Student: The target is the CRISPR type III-B/RAMP module-associated protein Cmr5 from Acidilobus: MSYEVLGGIIDVLISHINSLERSEKRIKDTESPSAIASIMLYKSWKASLLKITAKAKETYEEAKRGNKLAASIDSCALADMVNNVLISSNPEDPVFMELRPVLTYLKDIALASCSPDLQPTIQP

The starting nanobody, numbered sequentially along its chain, is: QLQLVESGGGLVQAGGSLRLSCTASGSTSEMGWFRQGPGKEREFVAYILLYSSKTYYADSVKGRFTISRDNAKNTLYLQMNSLKSEDTAVYYCAATSASSASTRVWGKGTRVTVSS

In silico complex, binder last:
Amino acid sequence: MSYEVLGGIIDVLISHINSLERSEKRIKDTESPSAIASIMLYKSWKASLLKITAKAKETYEEAKRGNKLAASIDSCALADMVNNVLISSNPEDPVFMELRPVLTYLKDIALASCSPDLQPTIQP
Amino acid sequence: QLQLVESGGGLVQAGGSLRLSCTASGSTSEMGWFRQGPGKEREFVAYILLYSSKTYYADSVKGRFTISRDNAKNTLYLQMNSLKSEDTAVYYCAATSASSASTRVWGKGTRVTVSS
Repeated sequence: MSYEVLGGIIDVLISHINSLERSEKRIKDTESPSAIASIMLYKSWKASLLKITAKAKETYEEAKRGNKLAASIDSCALADMVNNVLISSNPEDPVFMELRPVLTYLKDIALASCSPDLQPTIQP
Repeated sequence: QLQLVESGGGLVQAGGSLRLSCTASGSTSEMGWFRQGPGKEREFVAYILLYSSKTYYADSVKGRFTISRDNAKNTLYLQMNSLKSEDTAVYYCAATSASSASTRVWGKGTRVTVSS
């Protein structure tokens, strides 16, 4: 898998994190009766995306460095993390509806790079 | 910060068994075992994923070693059966913090010596 594709997805995730921060700020300024619930939802999604982004960055750096085993293991862990978010999220959650396409794509490319059969033996 | 403590290493005769343990000081996402033999570089042994609990093994240990974890105790295990002299190594636990997925942490290692 090309690490350039993963780099592009990381940029998209960061853009979504920034958008959630803007949405949270706008709601605080508006003083809506439902603002507390919305703020909690945005903070929860930002936390989840930060964790996914951090793991994706680790995977990207290992792949860029040419460390194939580490990148493969990281890809397996990344797919596991993203899939857990996908299956545990409320399908009617408007933030999830917006994020689902990029998270689904990320899971699929991470699974494609998860090669548990790799057997690196480092010899003298 | 996340800390890992391995135990259970020792001297064992070929064909014997050992069980390694690794306790983490906090919540982890993925955990695994690596080893470094005399004059060799560190190599992968086994790995287990947090959510699916799917396991992966190096071909050299498949069928002889079993990785497992107790998430409630933050503890990783490696059951090693049918031990061979080539399994002689320092065994390292590795894990990633559940709150920070960007940094893999290593334990200090536990020595396993398999005598023929």

Tutor: All structures and binding effects here are predictions from modelled interfaces, not measurements.

Student: What does the replacement S52F, in the nanobody's CDR2 loop, do?

Tutor: This mutant is predicted to bind far more weakly than the start. The binder's S52 hydrogen-bonds to the target's D80, through both backbone and side-chain interactions. With phenylalanine there, the nanobody has no reliable placement on the target. A small hydroxyl suits a carboxylate at close range, so the ring probably both removes a hydrogen bond and crowds the site. The start remains the running best.

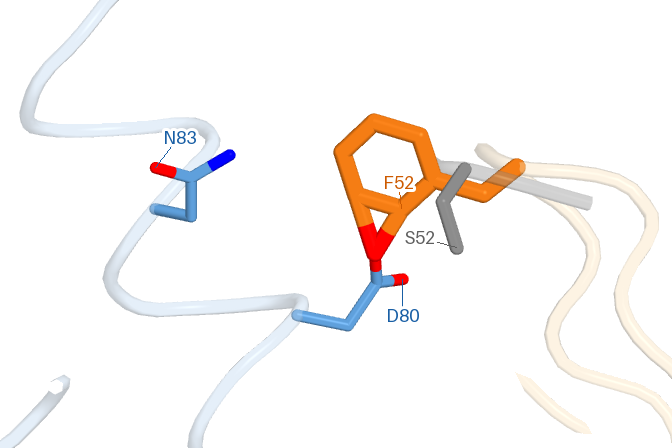
S52F beside target D80 and N83, with the old side chain in gray, the new one in orange and target residues in blue. Only one of the repeated predictions is pictured each time, with dashes for its possible hydrogen bonds; the text goes by what most predictions agree on, which may be fewer bonds.

Student: How about Y51N, one position earlier?

Tutor: It comes out far behind in the prediction. The binder's Y51 makes a backbone hydrogen bond to target D80 and lies against D80, M81 and N84 on a target helix. The mutant yields no convincing complex. Asparagine is polar and much shorter, so it likely cannot cover the surface that the ring does.

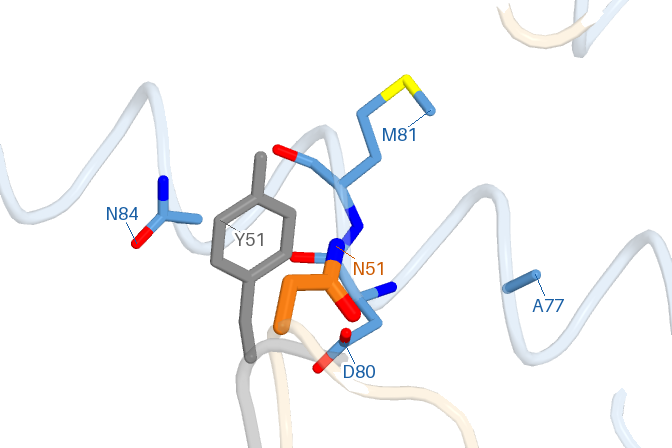
Y51N laid onto the earlier design's pose, with target A77, D80, M81 and N84.

Student: And L50I, in the same loop?

Tutor: That replacement is predicted to be harmless, with no real gain either. Leucine only grazes the target's D80, and isoleucine does the same, which may be why the change in branching matters little. Elsewhere, binder A101 loses its contact with target K55 at no evident cost. The running best keeps L50.

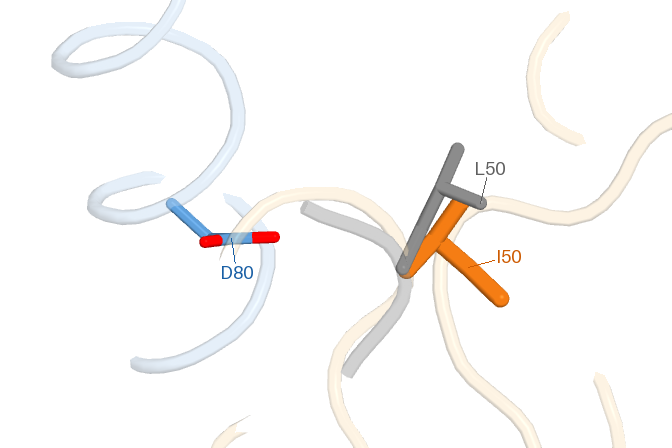
L50I shown with target D80.

Student: What happens with R104L, in CDR3?

Tutor: Predicted binding is much weaker. In the start, binder R104 forms salt bridges with the target's E58 and D74, although it also sits near the positive K55. Leucine has no charge to offer those acids, and the mutant finds no dependable binding position. I infer that the attraction to the acids outweighs any repulsion from the lysine.

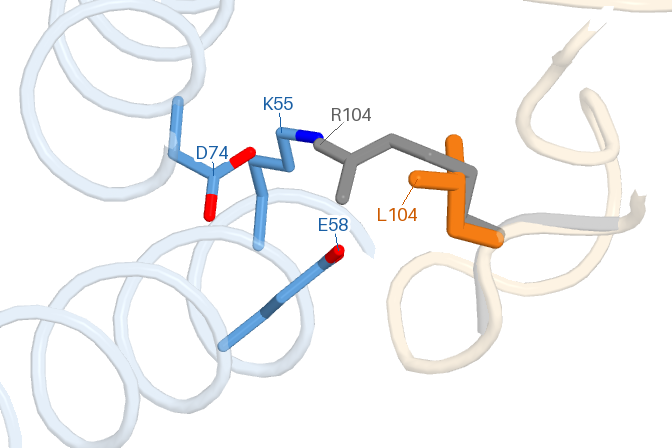
R104L overlaid on the earlier design's pose, with target K55, E58 and D74.

Student: What about its neighbour, with T103S?

Tutor: This one comes out ahead in the prediction. Serine keeps the hydroxyl and drops a methyl group, and either residue only brushes target E58. The differences appear elsewhere: binder F44 now rests on target P116, binder K62 forms a salt bridge with target D117, and binder A101 leaves target K55. The nanobody may settle a little differently, but the local contacts don't explain the gain. T103S is carried forward in the running best.

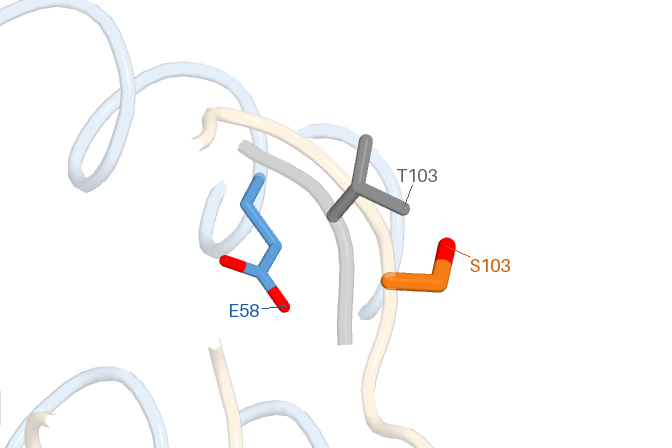
T103S shown with target E58.

Student: With S103 in place, how does R104N fare?

Tutor: It is predicted to be very harmful. In the running best, R104 pairs with the target's D74, whereas the asparagine mutant cannot be placed with confidence. An amide can donate hydrogen bonds, but it lacks arginine's reach and charge, so polarity alone seems insufficient here.

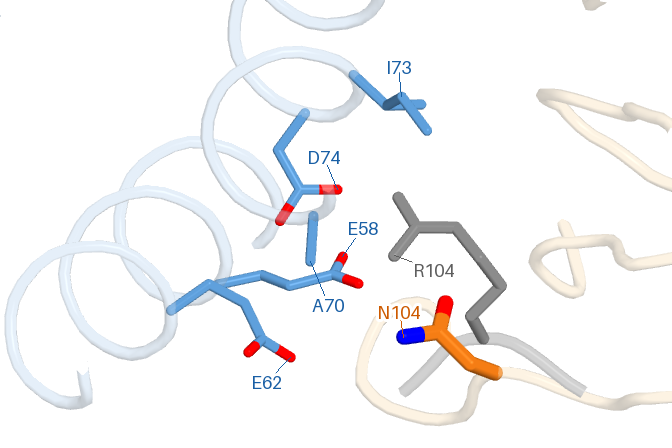
R104N laid onto the earlier design's pose, with target E58, E62, A70, I73 and D74.

Student: What does Y47K do, on the strand leading into CDR2?

Tutor: The mutant falls far behind the running best in the prediction. Binder Y47 sits against I73, a hydrophobic side chain on a target helix, and with lysine no clear binding arrangement emerges. A flexible chain ending in a charge is probably a poor substitute for a flat ring against isoleucine.

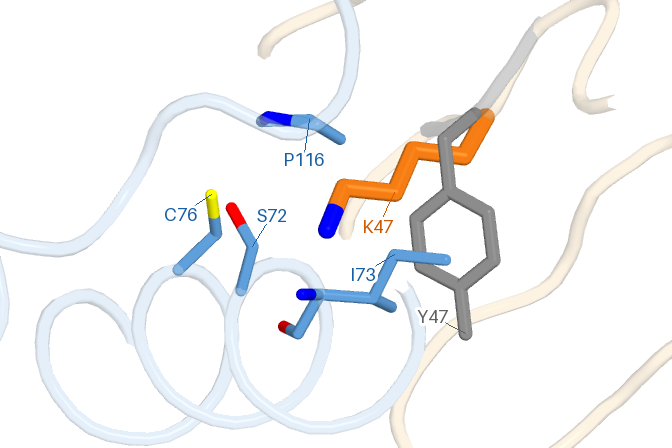
Y47K overlaid on the earlier design's pose, with target S72, I73, C76 and P116.

Student: And Y56N, at the far end of CDR2?

Tutor: It is predicted to bind more weakly, so Y56 stays. The tyrosine covers the target's C76, C114 and P116, where a helix meets a loop, while asparagine only skims P116 and D117. Binder F44 also loses target P116, and binder E30 comes near the like-charged target E58. Binder Y47 gains contact with target C76, but apparently that does not make up for the lost packing.

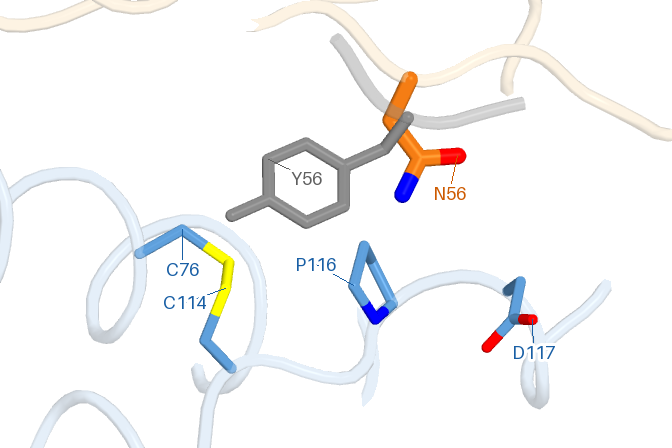
Y56N shown with target C76, C114, P116 and D117.

Student: How does T96Y, near the start of CDR3, turn out?

Tutor: It comes out far behind in the prediction. The binder's threonine makes only glancing contact with target K55 and E58. Tyrosine hydrogen-bonds to target E58 and D74 and leans on E58, which looks attractive, so the contacts don't explain the result. Perhaps the large ring intrudes on the acidic patch that binder R104 uses. Added contacts need not mean a better interface.

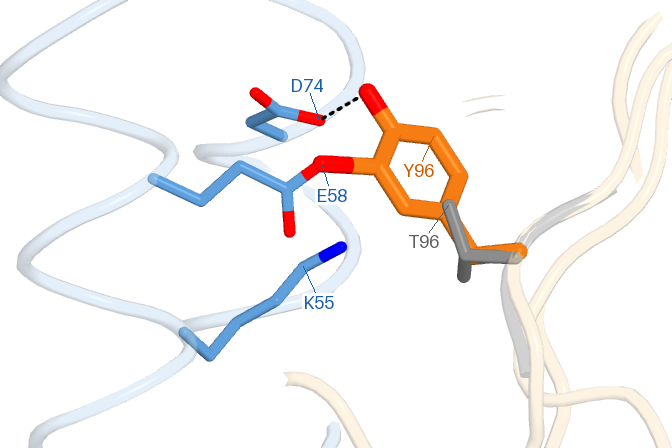
T96Y shown with target K55, E58 and D74.

Student: Back at binder position 47, what about Y47P?

Tutor: Much weaker binding is predicted. The ring that lies on target I73 is gone, and no trustworthy complex forms in the model. Proline also lacks a backbone NH and restricts the chain's shape, so it may distort this strand as well as give up the packing.

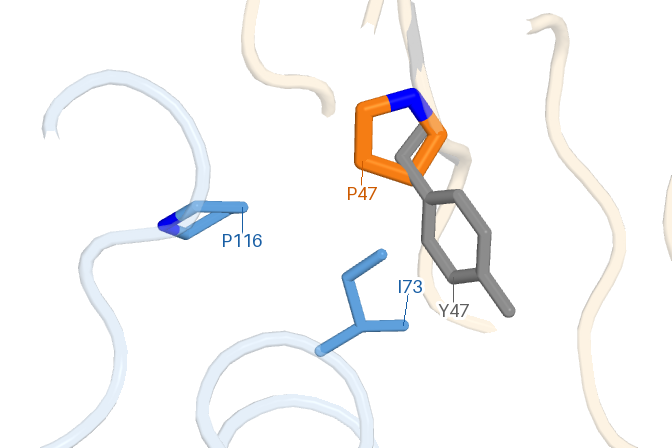
Y47P laid onto the earlier design's pose, with target I73 and P116.

Student: What is the result for S52Y?

Tutor: The replacement is predicted to be very harmful. Serine's hydrogen bonds to target D80 give way to a model with no settled binding position. Tyrosine has a hydroxyl too, but carries it at the far end of a ring. Taken with S52F, this suggests that the hydroxyl must sit close to the backbone, on a small side chain.

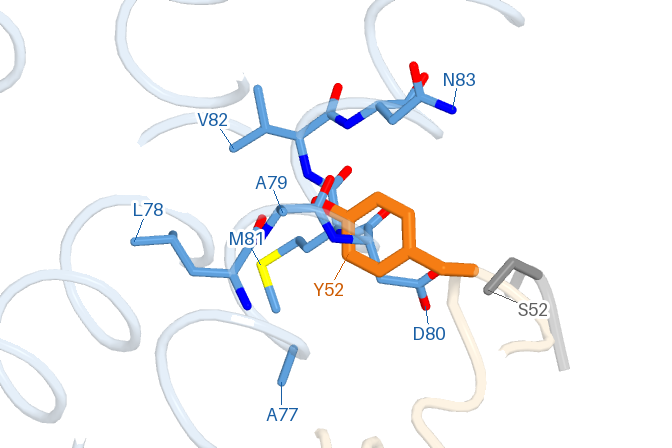
S52Y overlaid on the earlier design's pose, with target residues A77 through N83.

Student: And R104Y?

Tutor: In the prediction, this mutant trails far behind the running best. It gives up the salt bridge to target D74, and its placement becomes uncertain. Tyrosine is large and can donate a hydrogen bond, yet like leucine and asparagine it is neutral. The missing positive charge is the simplest explanation for all three.

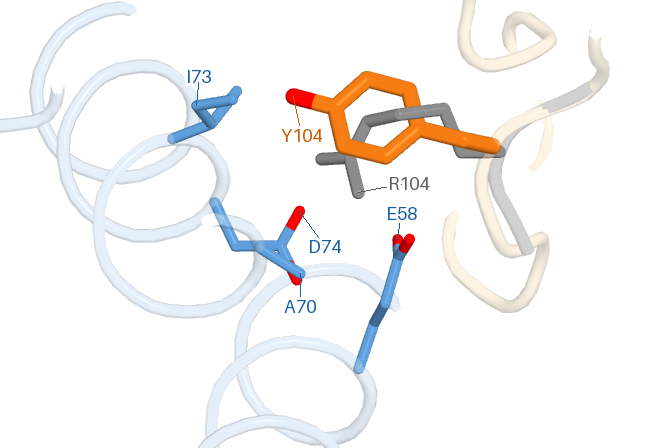
R104Y laid onto the earlier design's pose, with target E58, A70, I73 and D74.

Student: How does Y47F fare?

Tutor: It is predicted to bind more tightly. Phenylalanine keeps tyrosine's contact with target I73 and also reaches C76 and P116. Removing the hydroxyl plausibly lets the ring nestle into this nonpolar patch, whereas lysine and proline remove the aromatic ring altogether. Elsewhere, binder E30 meets target I73, binder L50 gains a backbone hydrogen bond to target D80, and binder T96 hydrogen-bonds to target K55. Y47F joins T103S in the running best.

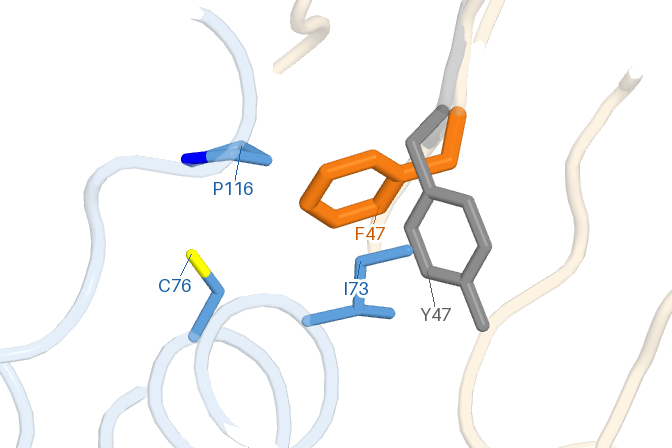
Y47F shown with target I73, C76 and P116.

Student: What about T55I, toward the end of CDR2?

Tutor: That replacement is predicted to be helpful. Neither threonine nor isoleucine keeps up any contact with the target, so the contacts offer no explanation. Both are beta-branched, and the more hydrophobic isoleucine might steady the nanobody next to its Y56, but that is conjecture. The running best now carries Y47F, T55I and T103S.

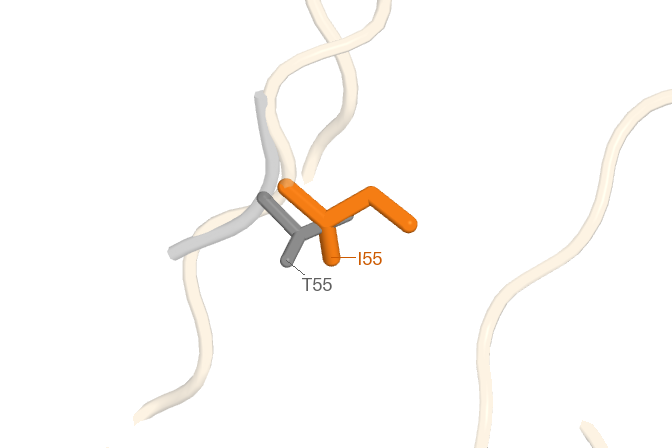
T55I, with no target residue near enough to be drawn.

Student: On that background, what does Y51T do?

Tutor: The mutant is predicted to bind far more weakly. Where tyrosine spreads over target D80, M81 and N84 and makes its backbone hydrogen bond to D80, threonine gives no credible bound arrangement. It retains a hydroxyl but has little reach, which again points to the ring's broad surface as the useful feature.

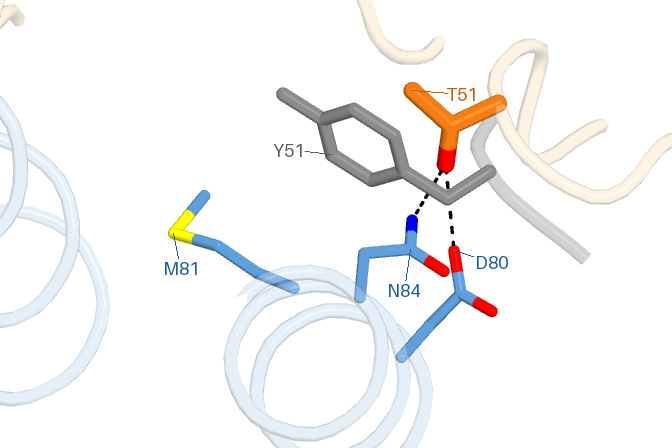
Y51T shown with target D80, M81 and N84.

Student: How about Y56V?

Tutor: It lands far behind the running best in the prediction. Without the tyrosine lying across target C76, C114 and P116, the nanobody's position is no longer well defined. Valine is hydrophobic and asparagine polar, yet both lose, so the likely problem is that neither is large enough to span the helix and the loop.

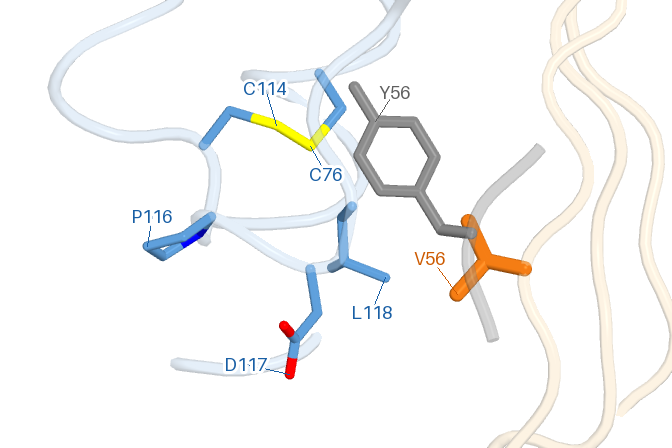
Y56V shown with target C76, C114, P116, D117 and L118.

Student: What happens with Y51R?

Tutor: This is predicted to be very harmful. Tyrosine's fit along target D80, M81 and N84 is replaced by no reliable interface. Arginine is long and could in principle pair with D80, but length and charge apparently cannot stand in for a rigid aromatic face, which asparagine and threonine also lack.

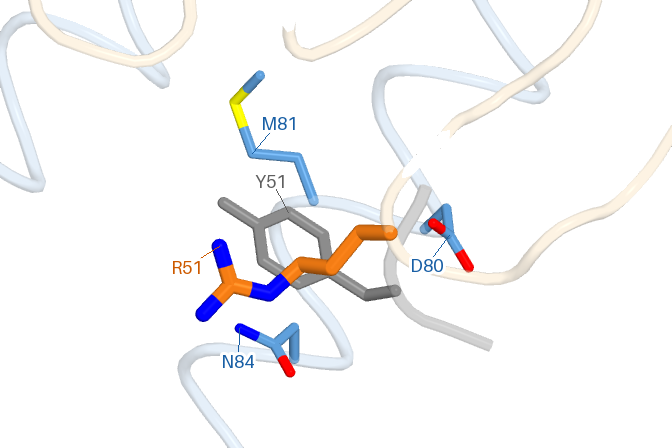
Y51R shown with target D80, M81 and N84.

Student: And S52R?

Tutor: The prediction puts it far behind. Serine hydrogen-bonds to target D80, while the arginine mutant has no convincing way to sit on the target, despite its complementary charge. As with phenylalanine and tyrosine, bulk probably keeps the loop from approaching D80 closely.

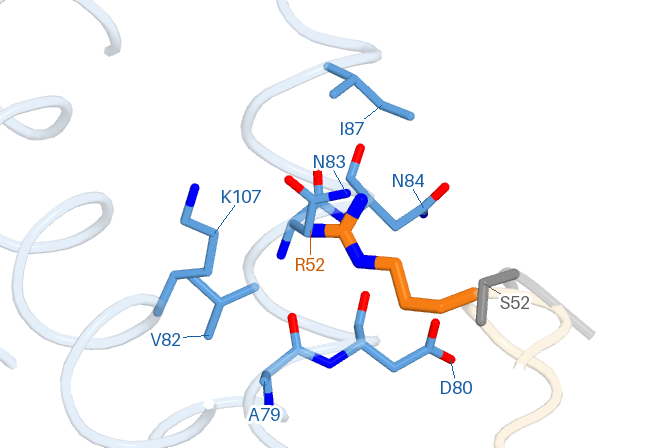
S52R overlaid on the earlier design's pose, with nearby target residues including D80, N83, N84 and K107.

Student: Which design ranks best overall?

Tutor: The one carrying Y47F, T55I and T103S. It is predicted to bind far more tightly than the start, and its interface is modelled with confidence. Its sequence is: QLQLVESGGGLVQAGGSLRLSCTASGSTSEMGWFRQGPGKEREFVAFILLYSSKIYYADSVKGRFTISRDNAKNTLYLQMNSLKSEDTAVYYCAATSASSASSRVWGKGTRVTVSS

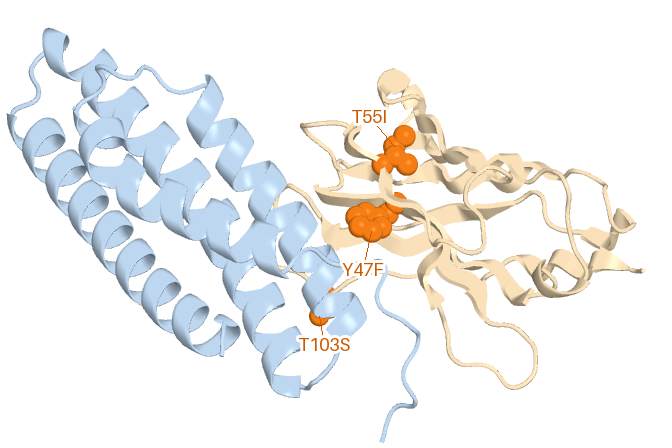
The whole final complex, with the target in pale blue, the binder in pale orange and the side chains that differ from the start as orange spheres.

Student: So what does this target want from a binder?

Tutor: The predictions favor a close fit of CDR2 around the target's D80. Binder L50, Y51 and S52 all make backbone hydrogen bonds to it, with L49 packed alongside. Position 51 does best with an aromatic ring that also covers target M81 and N84, and position 52 with a small hydroxyl side chain.

They also favor aromatic cover for the target's nonpolar surface at I73, C76, C114 and P116, supplied by binder F34, F44, F47 and Y56, with phenylalanine preferred to tyrosine at 47. In CDR3, they favor the long, positive R104 opposite target D74. Binder I55 and S103 are predicted to help too, for reasons their contacts leave open.

The changes to avoid, on these predictions, are bulky side chains at binder position 52, tyrosine at 96, neutral residues at 104, and loss of the aromatic ring at 47, 51 or 56.